# Side-chain changes in an antibody against a probable Fe(2+)-trafficking protein

The target is a probable Fe(2+)-trafficking protein from Anaeromyxobacter sp.: MARMVMCKKLGKELPGLTFKPFPNELGQRIYDSVSQDAWKLWLEHFKMIMNEYRLSPADPRSQEILYQQAEQFFFSEGAQLPPDYRPPRSKG

The starting binder is an antibody Fv: VH: QVQLVQSGAEVKKPGASVKVSCKASGYTFTDYSLHWVRQAPGQGLEWMGYIDLGDGSTKYNEKFKGKATMTSDTSASTAYMELSSLRSDDTAVYYCAREDYYDGPLKMYWGQGTTVTVSS VL: DIVMTQSPSTLSASVGDRVTITCKASQSVMFFLAWYQQKPGKAPKLLISDADALQSGVPSRFSGSGSGTEFTLTISSLQPDDFATYFCQQYYLWPYTFGQGTKLEIK

Structure prediction before any mutation:
């Protein structure tokens, strides 16, 4: 039987994730209050962000962007790129 | 056309070292990172680490720290991986691969592989 | 390290069959998942990255799906050229890690 959450992003009770997406407090908030459907919307949103930044996701700077953008997407209604962020990639 | 051409097969005795080369062409060498991946006979793939060819920084899989050393010669558009204190379980095919995140999903371009055989 | 587990380890199928290969990650890798094809004596060939993005020149019978911890590679109509070993790879965190492989044998 699927675990149900009151989805913060979509405003209704829906099936939640079967995994904790991040190993931190934000990951716990998402596990507790974000549905699978909202998670799919987030993945499409973040794919567009990563294409603009041209960073390896494993880079620690990419991890900071990931957490900031996920929190904004689910809990503050907007997704914003950091305005000062410069990609640290080796290609020009 | 992107090409990565690796050095030829090597046969070594335990305790020796080997330096595998990976010569790049068809693109600007310093614009991309290069990864090293190994595959023991009949086995899966293991990521060994990468070198950022723009600034020379490296990241090693902890399993290979002290075993592998990754370097480059930008004037020759060539990356190197040196393996030290070889043991028989270092027998594998070693690949270089170019990671590219520019303007889209991940792309990876692979060298043909270099077989290193360690036997007494 | 993130452990990538593939199933099945070996799969036998006939030309024309629809086949699926599953890859499970020990923790979420979001969509940072690639699928490779490798034929004997050859380097791996990237088929799919970002879980579902088909690489240029790869036949449309190949597709990928999934996110988080579970991913699937599907070949919709198996062809003789598809005999190979298939690997998944996560690139969410260092060290990058690969699944153990699935050998696809054509009957």
């Amino acid at each position: 039987m699927a675990r149900m959450v009151m989805c913060k992003k979509l405003g209704k009770e829906l099936p939640g994730l079967t995994f904790k997406p991040f190993p931190n407090e934000l990951g716990q908030r998402i596990y507790d209050s974000v549905s699978q459907d909202a998670w799919k919307l987030w993945l499409e949103h973040f794919k567009m962000i990563m294409n603009e930044y041209r960073l390896s996701p494993a880079d620690p700077r990419s991890q900071e962007i990931l957490y900031q953008q996920a929190e904004q997407f689910f809990f503050s209604e907007g997704a914003q790129l950091p305005p000062d962020y410069r990609p640290p990639r080796s290609k020009g | 056309q992107v090409q990565l051409v690796q050095s030829g097969a090597e046969v070594k005795k335990p305790g020796a070292s080997v330096k595998v080369s990976c010569k790049a062409s068809g693109y600007t060498f310093t614009d991309y990172s290069l990864h090293w991946v190994r595959q023991a006979p009949g086995q899966g793939l293991e990521w060994m680490g990468y070198i950022d060819l723009g600034d020379g920084s490296t990241k090693y899989n902890e399993k290979f720290k002290g075993k592998a050393t990754m370097t480059s010669d930008t004037s020759a558009s060539t990356a190197y991986m040196e393996l030290s204190s070889l043991r028989s379980d270092d027998t594998a095919v070693y690949y270089c691969a170019r990671e590219d995140y520019y303007d889209g999903p991940l792309k990876m371009y692979w060298g043909q592989g270099t077989t290193v055989t360690v036997s007494s | 390290d993130i452990v990538m587990t593939q199933s099945p380890s070996t799969l036998s199928a006939s030309v024309g069959d629809r086949v699926t290969i599953t890859c499970k990650a020990s923790q979420s890798v979001m969509f940072f998942l690639a699928w490779y094809q490798q034929k004997p004596g050859k380097a791996p060939k990237l088929l799919i990255s970002d879980a579902d993005a088909l690489q240029s020149g790869v036949p449309s019978r190949f597709s990928g799906s999934g996110s988080g911890t579970e991913f699937t590679l599907t070949i919709s109509s198996l062809q003789p050229d598809d005999f190979a070993t298939y690997f998944c790879q996560q690139y969410y965190l260092w060290p990058y890690t690969f699944g153990q492989g699935t050998k696809l044998e054509i009957k």

All structures and binding outcomes here come from computation, and none from experiment. Antibody residues carry H: or L: for the heavy or light chain, and target residues have no prefix. Numbering is sequential along each chain.

The site combines helices and loops. CDR-L1 lies against a hydrophobic patch formed by F22, W39, W42, L43, F46 and L66, with L:D52 making a salt bridge to nearby K47. CDR-H3 and CDR-L3 meet the loop from R54 to D59, and CDR-L3 also reaches Q63 and L66. Each mutant is built on and compared with the template, meaning the best design so far.

Mutant 1. L:L93Q puts a polar amide in place of a CDR-L3 leucine that rests against Q63. The mutation is predicted to be neutral, so the template stays. The glutamine only grazes A58, and neighboring L:Y92 loses its packing and hydrogen bond with Q63, suggesting that these contacts contribute little here.

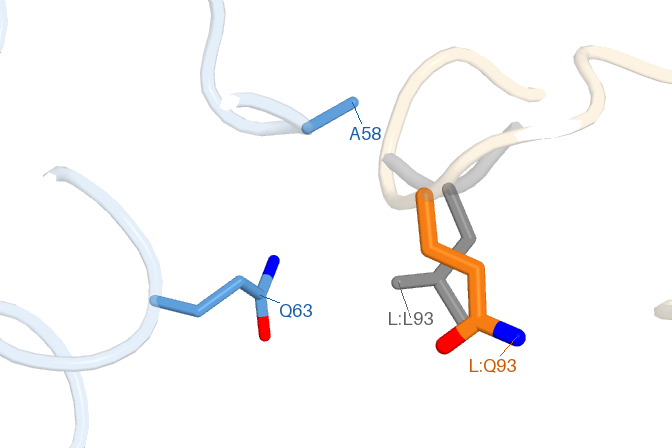
L:L93Q near A58 and Q63, with the old side chain in gray, the new one in orange and target residues in blue. Each close-up shows one of several predicted models, with close polar atoms joined by dashes; the text goes by what most predictions agree on, which may be fewer bonds.

Mutant 2. L:F32V shrinks a CDR-L1 residue that touches F46 and P57. This is predicted to be harmless, but is not kept. Valine holds only P57, and L:M30 loses W42, while H:D31 gains a salt bridge to R54. The gain may offset the losses.

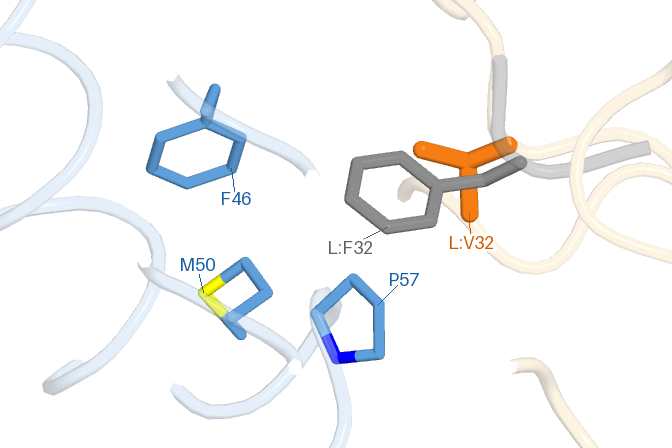
L:F32V with F46, M50 and P57.

Mutant 3. H:P105Y replaces a CDR-H3 proline that has no lasting target contact. Computed binding is about the same, and proline remains. The tyrosine merely brushes K47. Heavy-chain salt bridges form to R54 and R61, but L:S28 leaves F19 and P21, so the interface seems to trade one set of contacts for another.

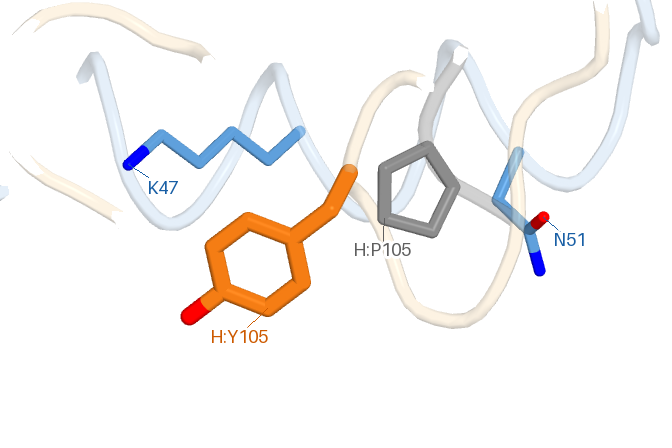
H:P105Y beside K47 and N51.

Mutant 4. H:Y101L exchanges a CDR-H3 ring lying on P57 for a branched aliphatic chain. It is expected neither to help nor to hurt, leaving the template unchanged. Leucine contacts both S56 and P57, and H:Y102 gains a backbone hydrogen bond to N51. A smaller hydrophobic group apparently suffices against this loop.

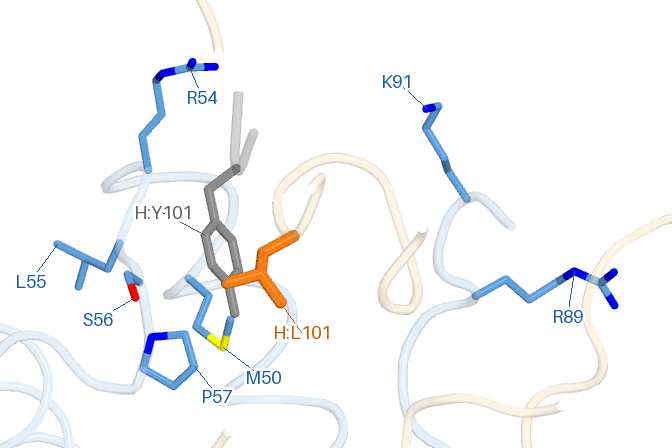
H:Y101L with target residues including R54, L55, S56 and P57.

Mutant 5. L:Y91L makes the same exchange in CDR-L3, at another tyrosine touching P57. The mutation is predicted to be deleterious and is dropped. The modelled complex has no reliable pose, so contacts cannot explain the result.

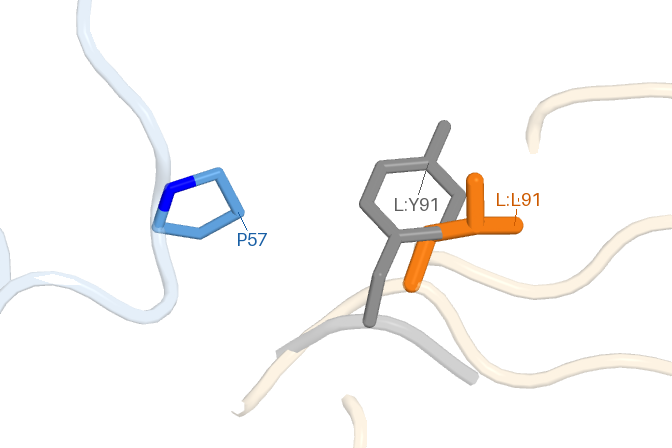
L:Y91L shown with P57.

Mutant 6. L:Y92F removes the hydroxyl from a CDR-L3 tyrosine that hydrogen bonds to Q63 and sits against Q63 and L66. This is predicted to be beneficial, and the mutant becomes the template. Phenylalanine keeps both packing partners, adds F22 and makes a backbone hydrogen bond to Q63. A fully nonpolar ring probably suits the surface formed by F22 and L66, where a hydroxyl could be costly to bury.

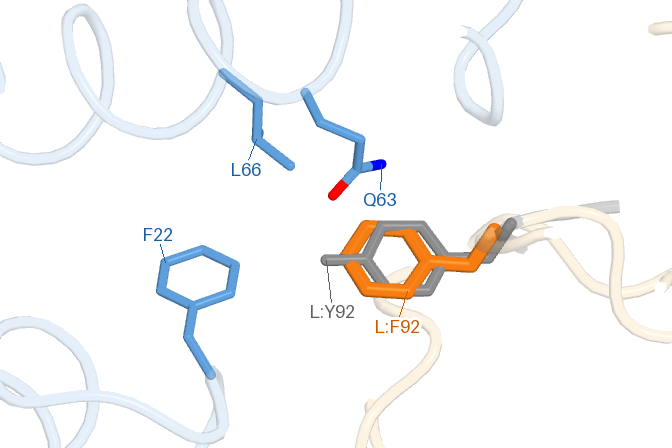
L:Y92F among F22, Q63 and L66.

Mutant 7. H:Y102R and L:F31Q replace two aromatics with polar residues. In the template, H:Y102 leans on R54, while L:F31 covers L43, F46, K47 and M50. The pair is computed to be unfavorable and is set aside. The antibody shifts on the target, with the arginine meeting N51 and the glutamine touching F19 and hydrogen bonding to W39. Lost hydrophobic cover on the helix or repulsion between arginine and R54 could be responsible, but this mutant cannot separate them.

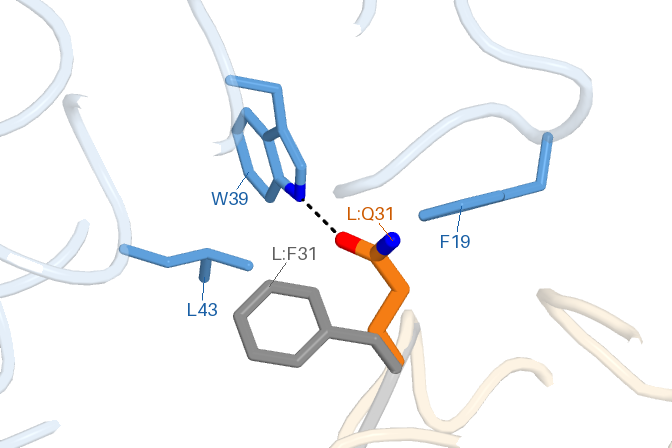
L:F31Q with F19, W39 and L43, with the old binder laid onto the new pose.

Mutant 8. L:F31Y adds a hydroxyl to that same CDR-L1 ring over L43, F46, K47 and M50. The mutation is predicted to be helpful and joins L:Y92F in the template. Tyrosine retains L43, F46 and K47 but not M50, and no new hydrogen bond appears. The contacts do not explain the gain, although a polar tip might suit the edge of the patch near K47.

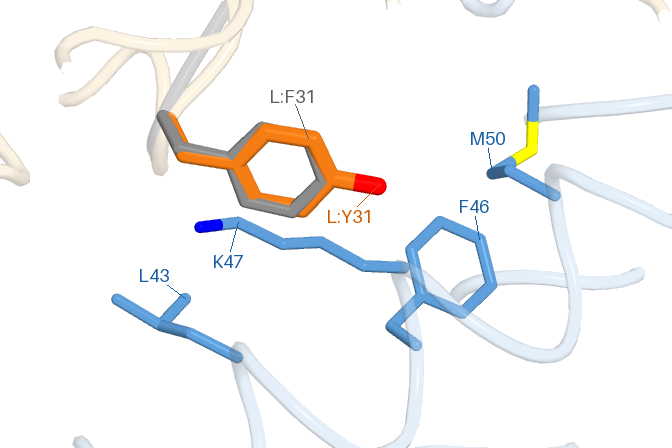
L:F31Y with L43, F46, K47 and M50.

Mutant 9. L:F92L and L:L93F swap two neighboring side chains. L:F92 touches F22, Q63 and L66 and has the backbone hydrogen bond to Q63, while L:L93 touches only Q63. The swap is expected to hurt, so the template stands. The new leucine barely reaches Q63 and L66, and the relocated ring contacts Q63 alone. Position 92 may need its ring to span F22 and L66, though neither mutation is tested separately.

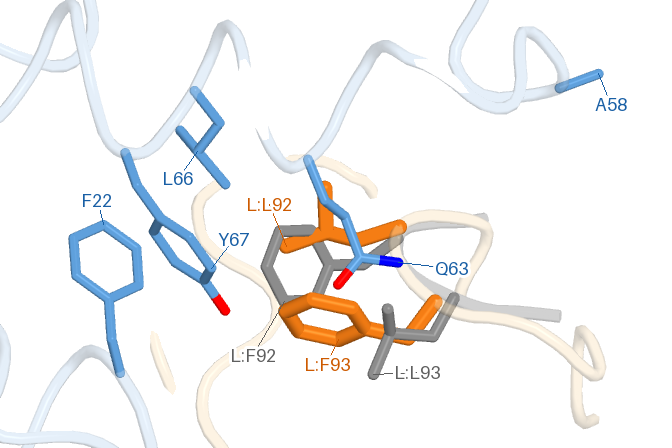
L:F92L and L:L93F with F22, A58, Q63, L66 and Y67.

Mutant 10. H:G104Y and H:P105T alter CDR-H3 at a glycine that skims N51 and a proline with no steady partner. Together they are predicted to be harmful, and neither is kept. Tyrosine lies against M48 and N51, with a backbone hydrogen bond to N51, while threonine finds no lasting contact. H:Y102 leaves R54 for K91 in the target's C-terminal tail, and L:M30 loses L43. Replacing both glycine and proline may reshape the loop at a cost the added contacts cannot repay.

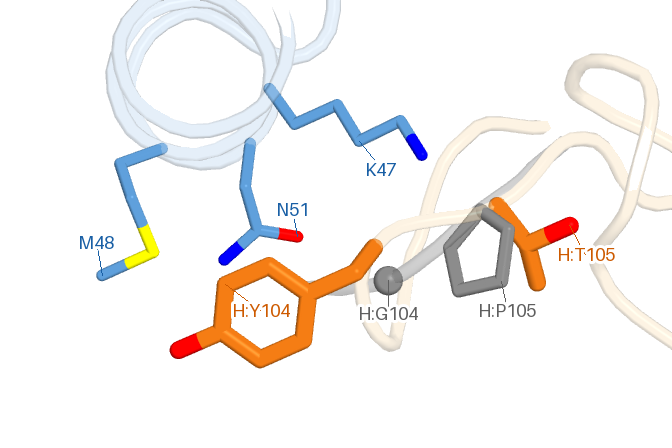
H:G104Y and H:P105T near K47, M48 and N51.

Mutant 11. L:Y31L substitutes leucine for the tyrosine on L43, F46 and K47. This is computed to be strongly unfavorable, and tyrosine stays. Leucine keeps L43 and K47 but misses F46, and adjacent L:M30 loses L43. New heavy-chain hydrogen bonds to the target's tail apparently do not compensate. A broad, flat ring likely seats CDR-L1 on this helix better than a branched chain does.

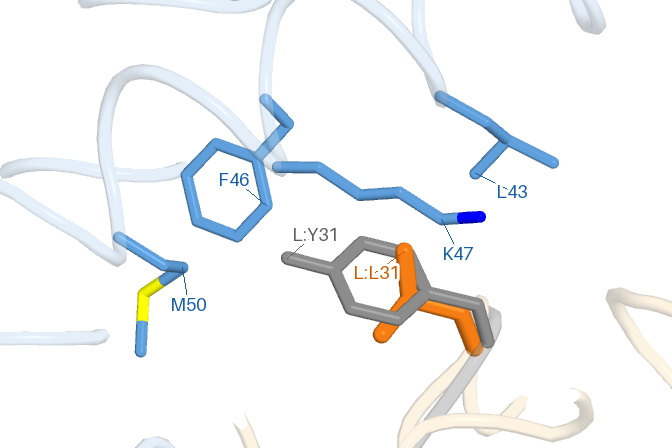
L:Y31L with L43, F46, K47 and M50.

Mutant 12. L:Y91M puts a flexible chain in place of the CDR-L3 tyrosine on P57. The predicted effect is neutral, and the template is retained. Methionine makes only light contact with P57 and A58, while H:Y101 gains M50 and L:Y96 gains A58. A ring thus seems optional here, and unbranched methionine may fit where the leucine of mutant 5 does not.

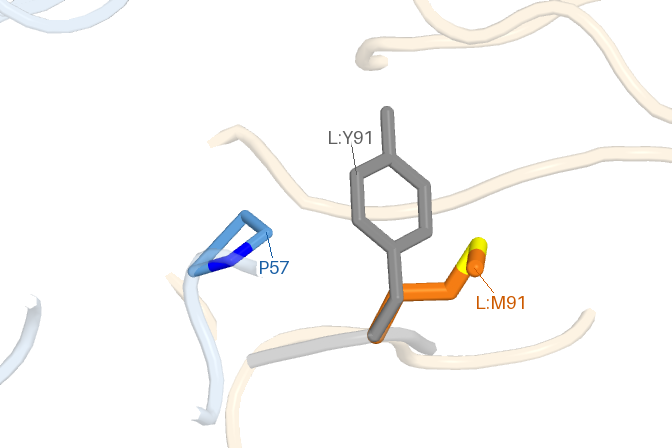
L:Y91M next to P57.

Mutant 13. L:L93K and L:W94Y change the leucine on Q63 and the tryptophan spanning A58, D59 and P60. The combination is predicted to be harmless, with no gain to carry forward. Lysine grazes P23, A58, Q63 and Y67, and tyrosine keeps A58, so a smaller ring may be enough. H:Y101 gains a hydrogen bond to S56. L:Y31 loses F46, which suggests that this contact alone does not account for mutant 11.

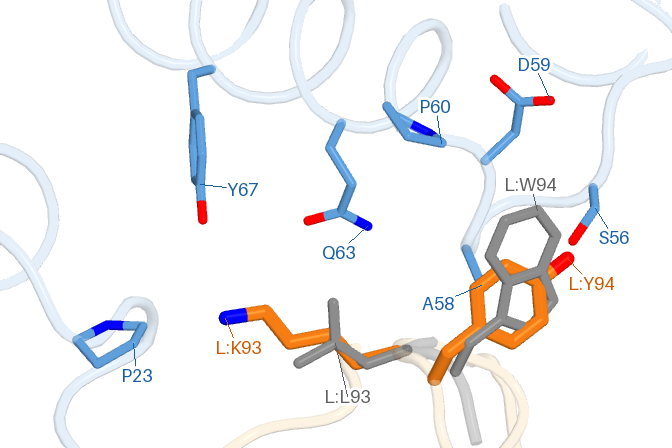
L:L93K and L:W94Y with target residues including A58, D59, P60 and Q63.

Mutant 14. L:L93V shortens the leucine on Q63, and L:Y96W enlarges a tyrosine that hydrogen bonds to S56. The pair is predicted to be beneficial and enters the template. Valine only brushes A58 and Q63, and tryptophan has no persistent target contact. H:Y101 gains R54, while L:W94 loses D59. These contacts offer little explanation. Packing within the antibody may position the loops better, but neither mutation can be credited alone.

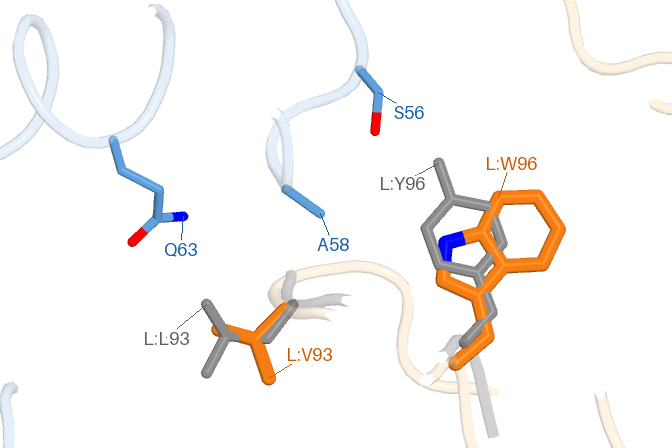
L:L93V and L:Y96W with S56, A58 and Q63.

The best design overall is mutant 14, which carries L:F31Y, L:Y92F, L:L93V and L:Y96W and ranks far above the start in predicted binding.

Its sequences are: VH: QVQLVQSGAEVKKPGASVKVSCKASGYTFTDYSLHWVRQAPGQGLEWMGYIDLGDGSTKYNEKFKGKATMTSDTSASTAYMELSSLRSDDTAVYYCAREDYYDGPLKMYWGQGTTVTVSS VL: DIVMTQSPSTLSASVGDRVTITCKASQSVMYFLAWYQQKPGKAPKLLISDADALQSGVPSRFSGSGSGTEFTLTISSLQPDDFATYFCQQYFVWPWTFGQGTKLEIK

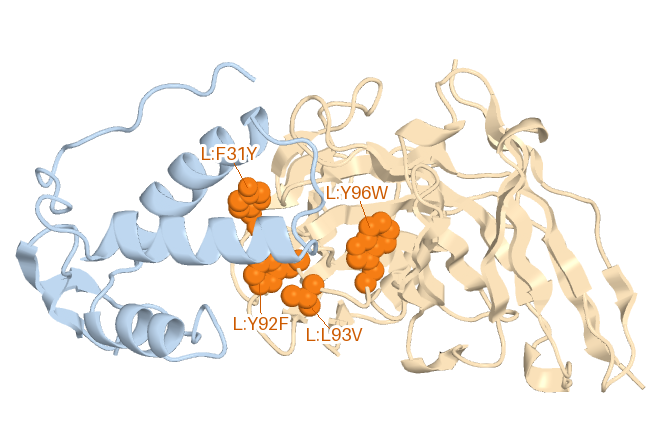
The whole final complex, with the target in pale blue, the binder in pale orange and side chains that differ from the start as orange spheres.

Against this target, the predictions favor light-chain aromatics on the hydrophobic patch: tyrosine at L:31 over L43, F46 and K47, and phenylalanine at L:92 against F22 and L66. L:M30 lies across the same patch and L:D52 pairs with K47, although neither is varied here.

The loop around P57 looks more tolerant. Leucine at H:101, valine at L:32 and methionine at L:91 each leave predicted binding about level. L:93 accepts varied side chains, and valine there is favored together with tryptophan at L:96.

The predictions argue against leucine at L:91 and especially at L:31. They also disfavor the paired changes that move the ring from L:92 to L:93, put polar chains in place of the rings at L:31 and H:102, or replace both H:G104 and H:P105. Extra salt bridges or contacts with the target's tail are not, by themselves, a sign of better predicted binding.